# Fitting a minibinder to an acidic helical surface

How does a small protein grip a surface crowded with negative charge? This site on an XRE family transcriptional regulator from Actinomycetes centres on a helix where aspartates and glutamates alternate with small nonpolar and hydroxyl-bearing side chains, with loops alongside. A binder has to cover the nonpolar patches while leaving each charged group either a partner or access to water.

The target sequence: MTPEQISATRRLVGLTADQLGEKLSINPRTIRGWESGKYSPGPSALEALLDVRATHDVDFESCLEVAKGGDSVSFPEGDGDRPNGWWLAIAARVIDRYPSATFHWV

The starting design, an 81-residue minibinder: EEALLRALRRRGVEVEESDGVLRLRIPRRNLDVEIEADGNEVSLRTSSRGRKFPPLVFRSSEPAGRLRARILRVVLRIAAR

Computed backbone of the complex, before any changes:
């Protein structure tokens, strides 16, 4: 993955560098260094990032199926593991496919 | 539904059902998925690295079993990547 692809992936799942670092137990300085090109992530770190993306894809596509069925999509309150940015990124991806989709926080 | 669960297992997804909860593990992505369907609600929990968190709870205008089947197909697609 290039520095740009790493940055795009993090932004796609709606996490700041601090939040991704917390989720992966990786110093946020290291994540910023990947995105600037100062550091190269090892294979283990790349797999962890791909695991985060896959988790987001299951959440996103499940919400997409709900919207496809004509139902409002509900999100839980954001927390340290899945902050509100995670849910807003899902909402953005769903709206891209179904502009009339609606959302609410439980 | 049995055909979807068989397809998931063919892709290396671990599939267990207990107390009305389907538990899926995608070992290649270190990803756990728990799905519970009851009446018109579906609860979905996705987890990496074993951490617990609040579920997505979907209130569905269709029978929960139909929505659950569509979500199982989502997991199948992601497991295939």
């Amino acid at each position: 993955m290039t520095p740009e692809q790493i940055s795009a992936t993090r932004r796609l799942v709606g996490l700041t560098a601090d939040q991704l670092g917390e989720k992966l137990s990786i110093n946020p300085r290291t994540i910023r260094g990947w995105e600037s090109g100062k550091y190269s992530p090892g294979p283990s770190a790349l797999e962890a990032l791909l695991d985060v993306r896959a988790t987001h894809d299951v959440d996103f596509e499940s919400c997409l199926e709900v919207a496809k069925g004509g139902d409002s999509v509900s999100f839980p309150e954001g927390d340290g593991d899945r902050p509100n940015g995670w849910w807003l990124a899902i909402a953005a991806r769903v709206i891209d496919r179904y502009p009339s989709a609606t959302f609410h926080w439980v | 539904e049995e055909a979807l669960l068989r397809a998931l297992r063919r892709r290396g997804v671990e599939v267990e059902e207990s107390d009305g909860v389907l538990r899926l593990r995608i070992p290649r992505r270190n990803l756990d998925v728990e799905i519970e369907a009851d009446g018109n609600e579906v609860s979905l929990r996705t987890s990496s690295r074993g951490r617990k968190f609040p579920p997505l709870v979907f209130r569905s205008s269709e029978p929960a079993g139909r929505l659950r089947a569509r979500i199982l197909r989502v997991v199948l697609r992601i497991a295939a990547r």

All structures and binding effects here come from computation rather than measurement, so they may be mistaken. The binder begins with its strands and second helix laid against the target, and each round makes one mutation in the running best.

## 1. I71N

Can asparagine replace isoleucine in the binder's second helix? I71N ranks far lower than the starting design. Ile71 rests against the target's Ser62, whereas the mutant cannot be placed on the target with confidence, so its contacts are unknown. A plausible inference is that this spot needs a nonpolar side chain, since an amide is costly to bury.

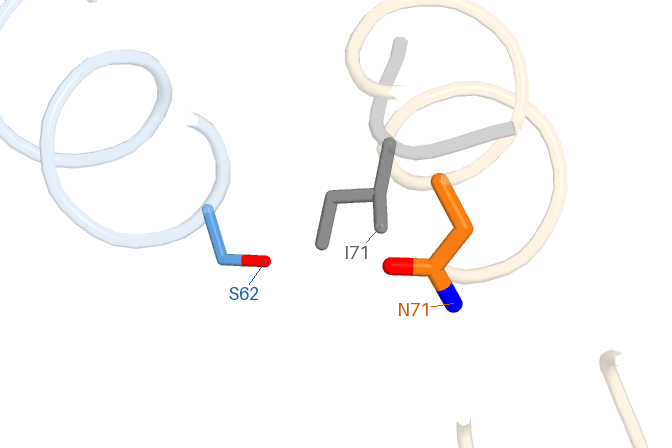
I71N beside the target's Ser62, with the old side chain in gray, the new one in orange and target residues in blue. Here and below, any dashes link polar atoms that lie close in one sampled model; a bond that most other predictions lack is treated as absent in the text.

## 2. N30Y

What does an aromatic ring do on the binder's third strand? With N30Y, computed binding goes down. Asparagine and tyrosine both merely graze the target's Asp51, and the binder's Arg49 gains a contact with the target's Ala48. These contacts do not explain the decline.

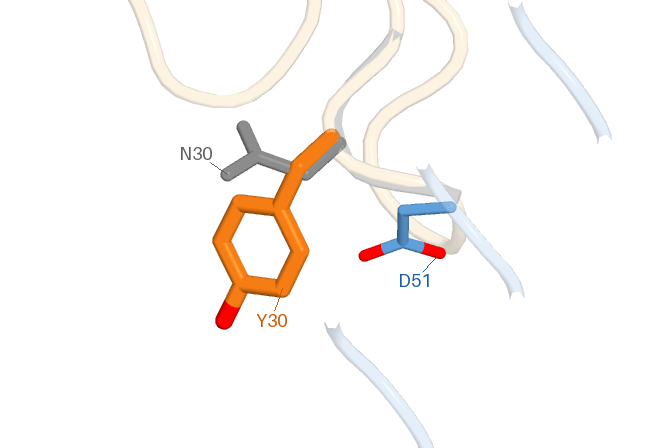
N30Y shown with the target's Asp51.

## 3. F53G

What happens when a binder loop gives up a whole side chain? F53G ranks higher and becomes the running best. Phe53 lies against the target's Arg82, while glycine makes no lasting contact with the target. The lost contact cannot itself explain a gain, but glycine allows unusual backbone angles and may let the loop settle more comfortably.

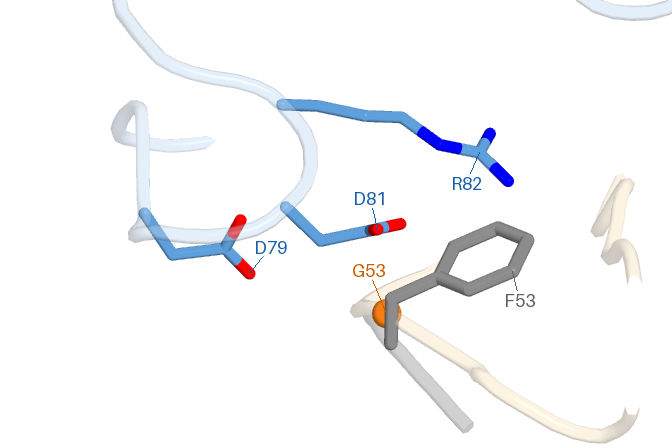
F53G near the target's Asp79, Asp81 and Arg82.

## 4. L44D

How does a carboxylate fare on the binder's fourth strand? L44D is expected to reduce affinity sharply. Leu44 only brushes the target's Val58, Asp59 and Ser62. Aspartate hydrogen-bonds to that serine, while the binder's Arg29 loses its contacts with the target's Glu47, Asp51 and Ala54. The new bond probably cannot pay for partly burying one acid near another.

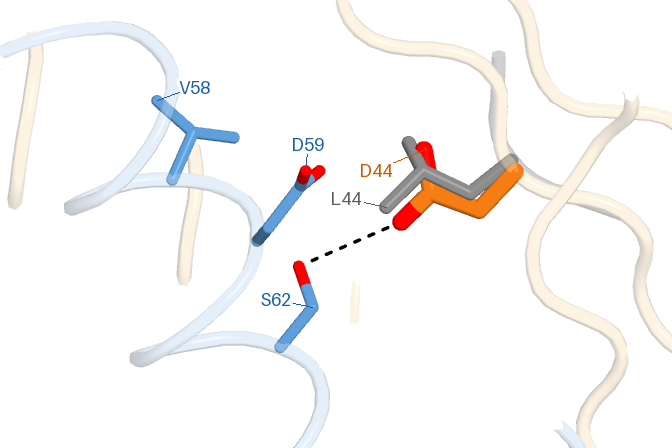
L44D with the target's Val58, Asp59 and Ser62.

## 5. L31R

And a positive charge on the third strand? Computed binding falls steeply with L31R. Leu31 covers the target's Ala54 and Thr55; arginine trades that packing for a salt bridge to the target's Asp51. Meanwhile the binder's Arg29 loses its own bridge to that aspartate, and its Thr46 leaves the target's Val58. Nonpolar packing seems to be sacrificed just to move a salt bridge.

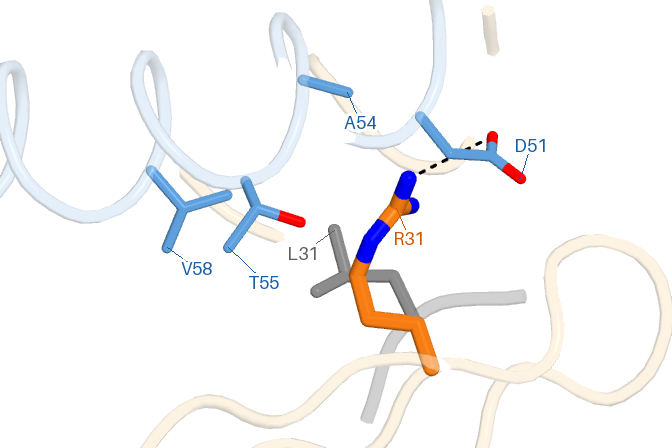
L31R alongside the target's Asp51, Ala54, Thr55 and Val58.

## 6. R49Q

Does the charge at binder loop position 49 matter? R49Q ranks about level with the running best and is not kept. Arg49 skims the target's Ala48, whereas glutamine settles against the target's Leu24 and Val52. The binder's Pro54 also meets the target's Arg82, yet the added contacts bring no net predicted benefit.

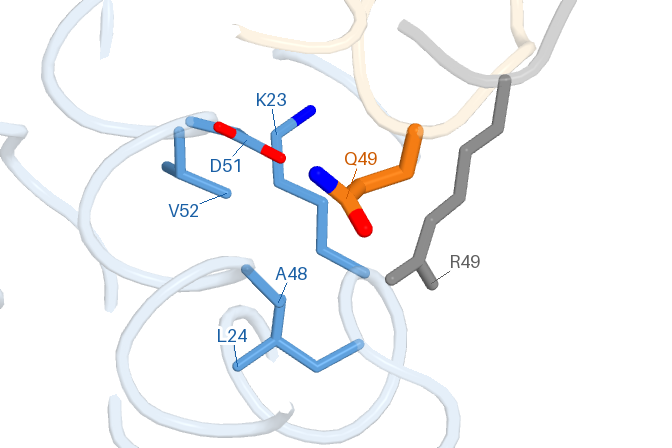
R49Q among the target's Leu24, Ala48, Asp51 and Val52.

## 7. R29H

What if histidine replaces the arginine in another binder loop? R29H is expected to enhance affinity, and it joins F53G in the running best. Arg29 forms salt bridges with the target's Glu47 and Asp51 and touches its Ala54; histidine keeps only the alanine contact.

Elsewhere, the binder's Arg49, Pro54 and Leu67 gain packing against the target's Ala48, Arg82 and Glu65 respectively, though its Leu31 leaves the target's Ala54. Exposed salt bridges are often worth little, and the shorter side chain may let the rest of the binder sit better.

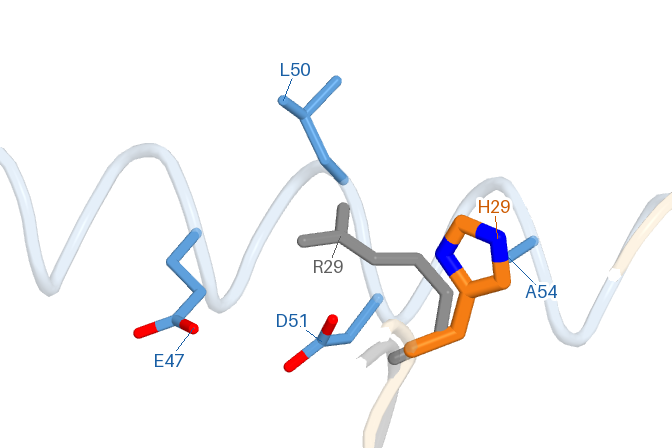
R29H facing the target's Glu47, Leu50, Asp51 and Ala54.

## 8. L31I

Does it matter where the binder's side chain at position 31 branches? L31I leaves computed binding about unchanged, so leucine stays. Leu31 now contacts the target's Thr55, and isoleucine reaches its Ala54 as well. Either nonpolar shape appears to serve.

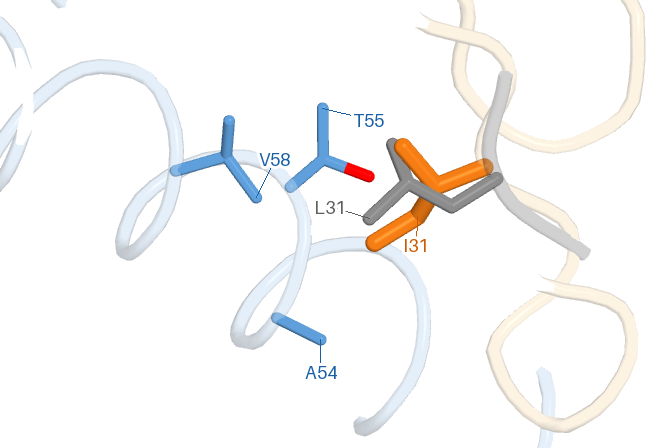
L31I with the target's Ala54, Thr55 and Val58.

## 9. T46W

How does the fourth strand take a tryptophan? T46W ranks far below the running best. Thr46 leans on the target's Val58, hydrogen-bonds to its Asp59 and Arg82, and has a backbone hydrogen bond with that arginine too.

Tryptophan keeps the aspartate bond and spreads over the target's Thr55, Asp59, Arg82 and Trp86, but gives up the valine contact and the hydrogen bonds to the arginine. The binder's Ser48 also parts from the target's Thr55. Broader coverage apparently cannot replace a precise polar fit.

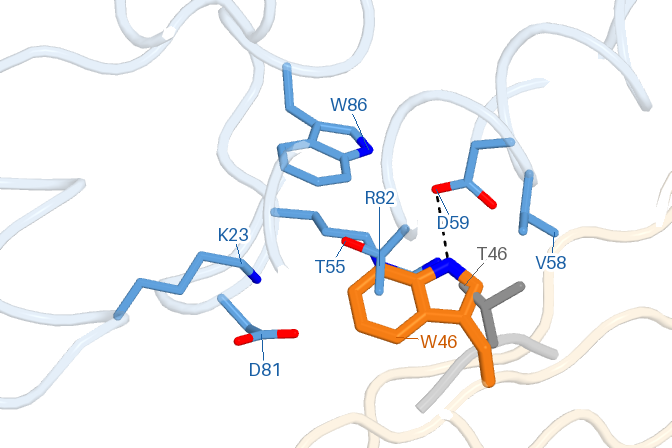
T46W among the target's Thr55, Val58, Asp59, Arg82 and Trp86.

## 10. I78V

What follows from trimming one carbon near the end of the binder's second helix? I78V is expected to leave affinity much the same and is not adopted. Both side chains sit against the target's Asp57 and Val58, and valine also meets its Ala54. The smaller branched group seems to cover this patch adequately.

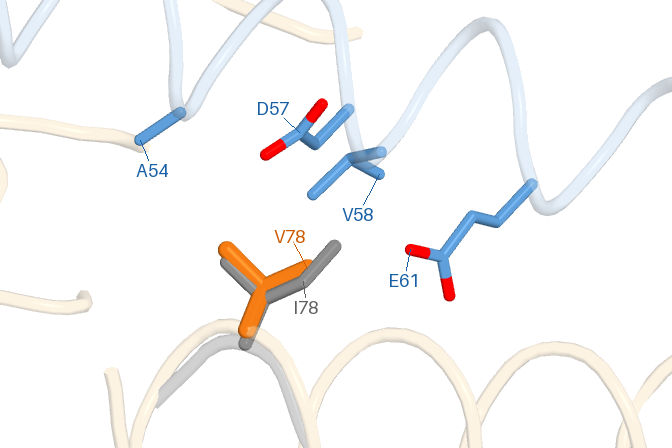
I78V beside the target's Ala54, Asp57, Val58 and Glu61.

## 11. I71L

Can leucine stand in for the binder's Ile71? With I71L the ranking barely moves, and isoleucine remains. Leucine preserves the packing against the target's Ser62, although the binder's Leu67 slips off the target's Glu65. Set beside round 1, this suggests that nonpolar character matters more here than exact shape.

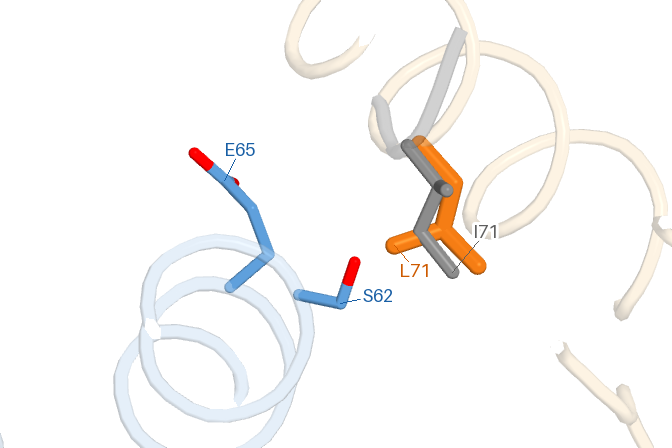
I71L near the target's Ser62 and Glu65.

## 12. R77L

What about leucine in place of an arginine on the same helix? R77L ranks lower. Arg77 pairs with the target's Glu61, while leucine finds no stable contact with the target. Losing that salt bridge is the likely cost, since a shorter, uncharged side chain has little to offer a carboxylate.

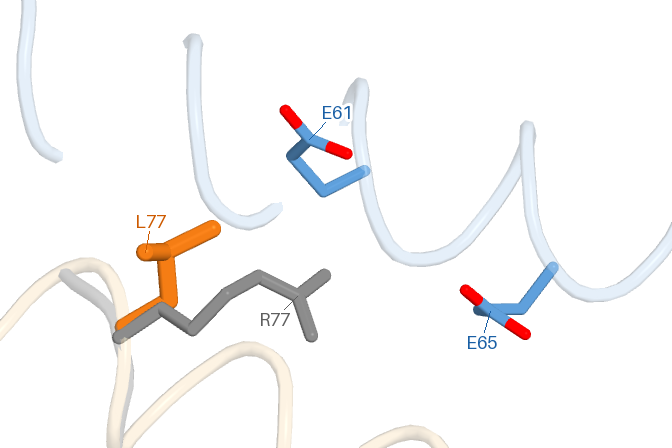
R77L with the target's Glu61 and Glu65.

## 13. R77K

And lysine at that position? Computed binding holds about steady with R77K, and the running best keeps arginine. Lysine forms the same salt bridge to the target's Glu61. Together, the two mutations imply that what counts is a positive charge on a long side chain.

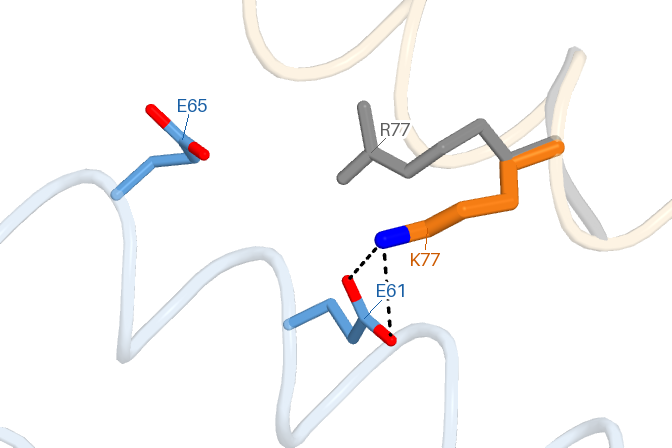
R77K with the target's Glu61 and Glu65.

## 14. V33W

What comes of enlarging a valine on the binder's third strand? V33W is expected to reduce affinity greatly. Val33 scarcely reaches the target's Val58, and tryptophan packs against it. However, the binder's His29 leaves the target's Ala54, and the binder's Asn30 and Ser48 lose hydrogen bonds to the target's Asp51 and Thr55. Despite new contacts farther away, the ring may wedge this region apart.

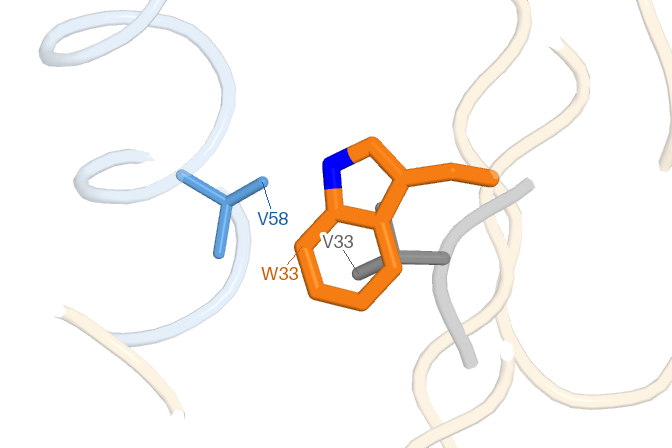
V33W next to the target's Val58.

## 15. T46K

Does lysine suit binder position 46? T46K sends computed binding far down. Lysine retains threonine's contact with the target's Val58 and forms a salt bridge with its Asp59. But the hydrogen bonds from this position to the target's Arg82 disappear, and two positive charges now sit close together. The lost bonds, compounded by repulsion, probably outweigh the bridge.

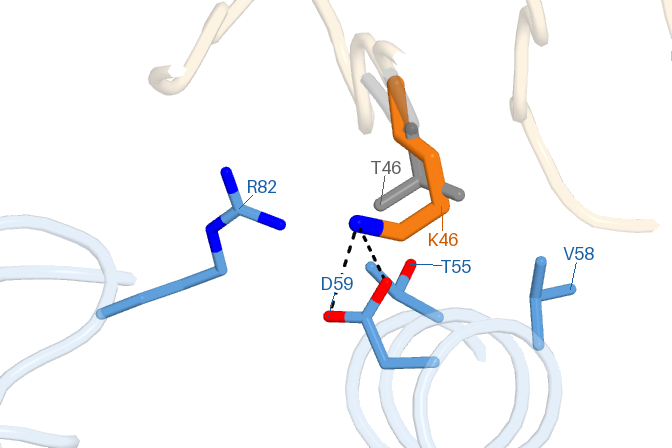
T46K amid the target's Thr55, Val58, Asp59 and Arg82.

## 16. V75W

How does a valine-to-tryptophan mutation play out on the binder's second helix? V75W ranks below the running best. Val75 lies at the fringe of the target's Val58; tryptophan presses on it and hydrogen-bonds to the target's Ser62. The binder's His29 gains a hydrogen bond to the target's Asp51, but the binder's Asn30, Ser48 and Pro54 each lose a contact. Accommodating the ring may cost more than it returns.

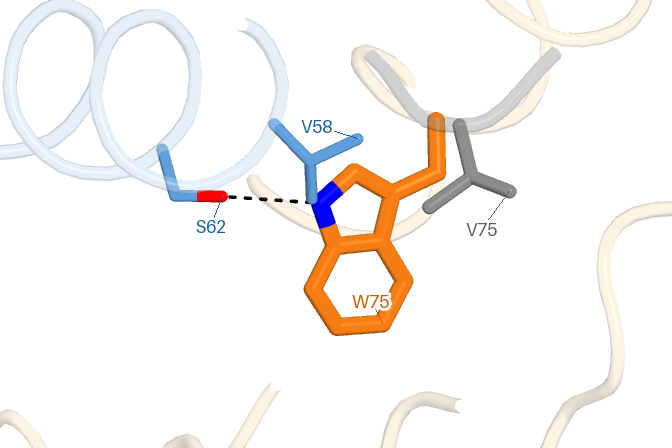
V75W beside the target's Val58 and Ser62.

## 17. L31T

What does a hydroxyl do at binder position 31? L31T is expected to reduce affinity. Like leucine, threonine touches the target's Thr55, and it adds a hydrogen bond there, while the binder's Leu67 loses contact with the target's Glu65. With isoleucine tolerated and arginine strongly disfavored, this position appears to prefer a medium-sized hydrocarbon.

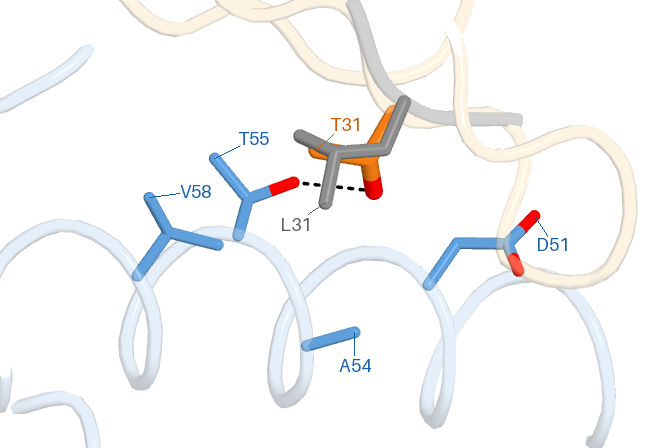
L31T near the target's Asp51, Ala54, Thr55 and Val58.

## 18. T46N

Can another small polar residue take over from the binder's Thr46? T46N ranks far lower. Asparagine still hydrogen-bonds to the target's Asp59 but loses threonine's contacts with its Val58 and Arg82. All three replacements give up this position's hydrogen bonds to that arginine, which makes their loss the likeliest shared cause. Each time the binder's Pro54 picks up a backbone hydrogen bond with the arginine, apparently without compensating.

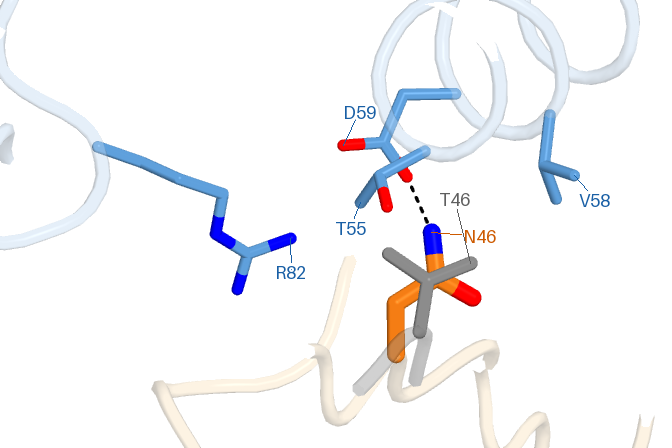
T46N with the target's Thr55, Val58, Asp59 and Arg82.

## 19. R51K

Are arginine and lysine interchangeable at binder loop position 51? R51K makes little difference to computed binding and is not carried forward. Both form a salt bridge with the target's Asp81, and lysine also lies against it. The preserved charge pair probably explains the tie.

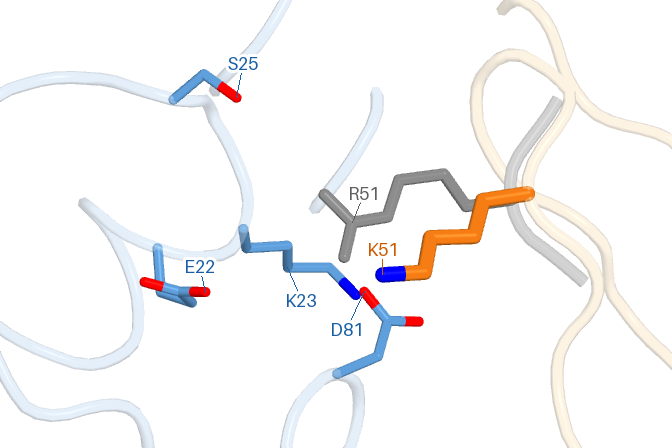
R51K among the target's Glu22, Lys23, Ser25 and Asp81.

## What this target wants from a binder

The best design overall carries F53G and R29H. It ranks higher than the start, and its interface is predicted with confidence.

Its sequence: EEALLRALRRRGVEVEESDGVLRLRIPRHNLDVEIEADGNEVSLRTSSRGRKGPPLVFRSSEPAGRLRARILRVVLRIAAR

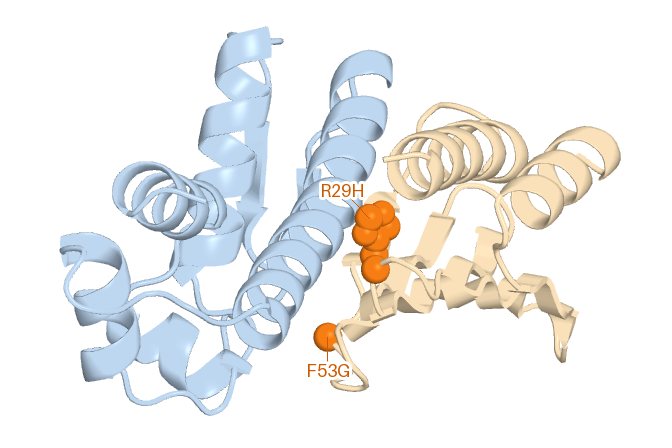
The final complex, with the target in pale blue, the binder in pale orange and the changes R29H and F53G marked as orange spheres.

The predictions favor threonine at binder position 46, where one compact residue meets the target's Val58, Asp59 and Arg82. Around it they favor medium-sized nonpolar side chains: leucine or isoleucine at binder positions 31 and 71, against the target's Thr55 and Ser62, and isoleucine or valine at 78. The binder's Leu56 and Phe58 extend this packing to the target's Trp87 and Val66, though no round tests them.

Positive charge is favored selectively. Binder position 77 does best with arginine or lysine opposite the target's Glu61, and either serves at 51. The binder's Arg70 and Arg81 add untested salt bridges. In the binder's loops, however, histidine at 29 and glycine at 53 outrank larger residues that make more direct contact.

The predictions disfavor the polar or charged replacements tried at binder positions 31, 44 and 71, and bulky rings at 30, 33, 46 and 75. Several of these mutations add a hydrogen bond or a packing contact and still rank lower, so each new contact on this surface has to be weighed against those it displaces.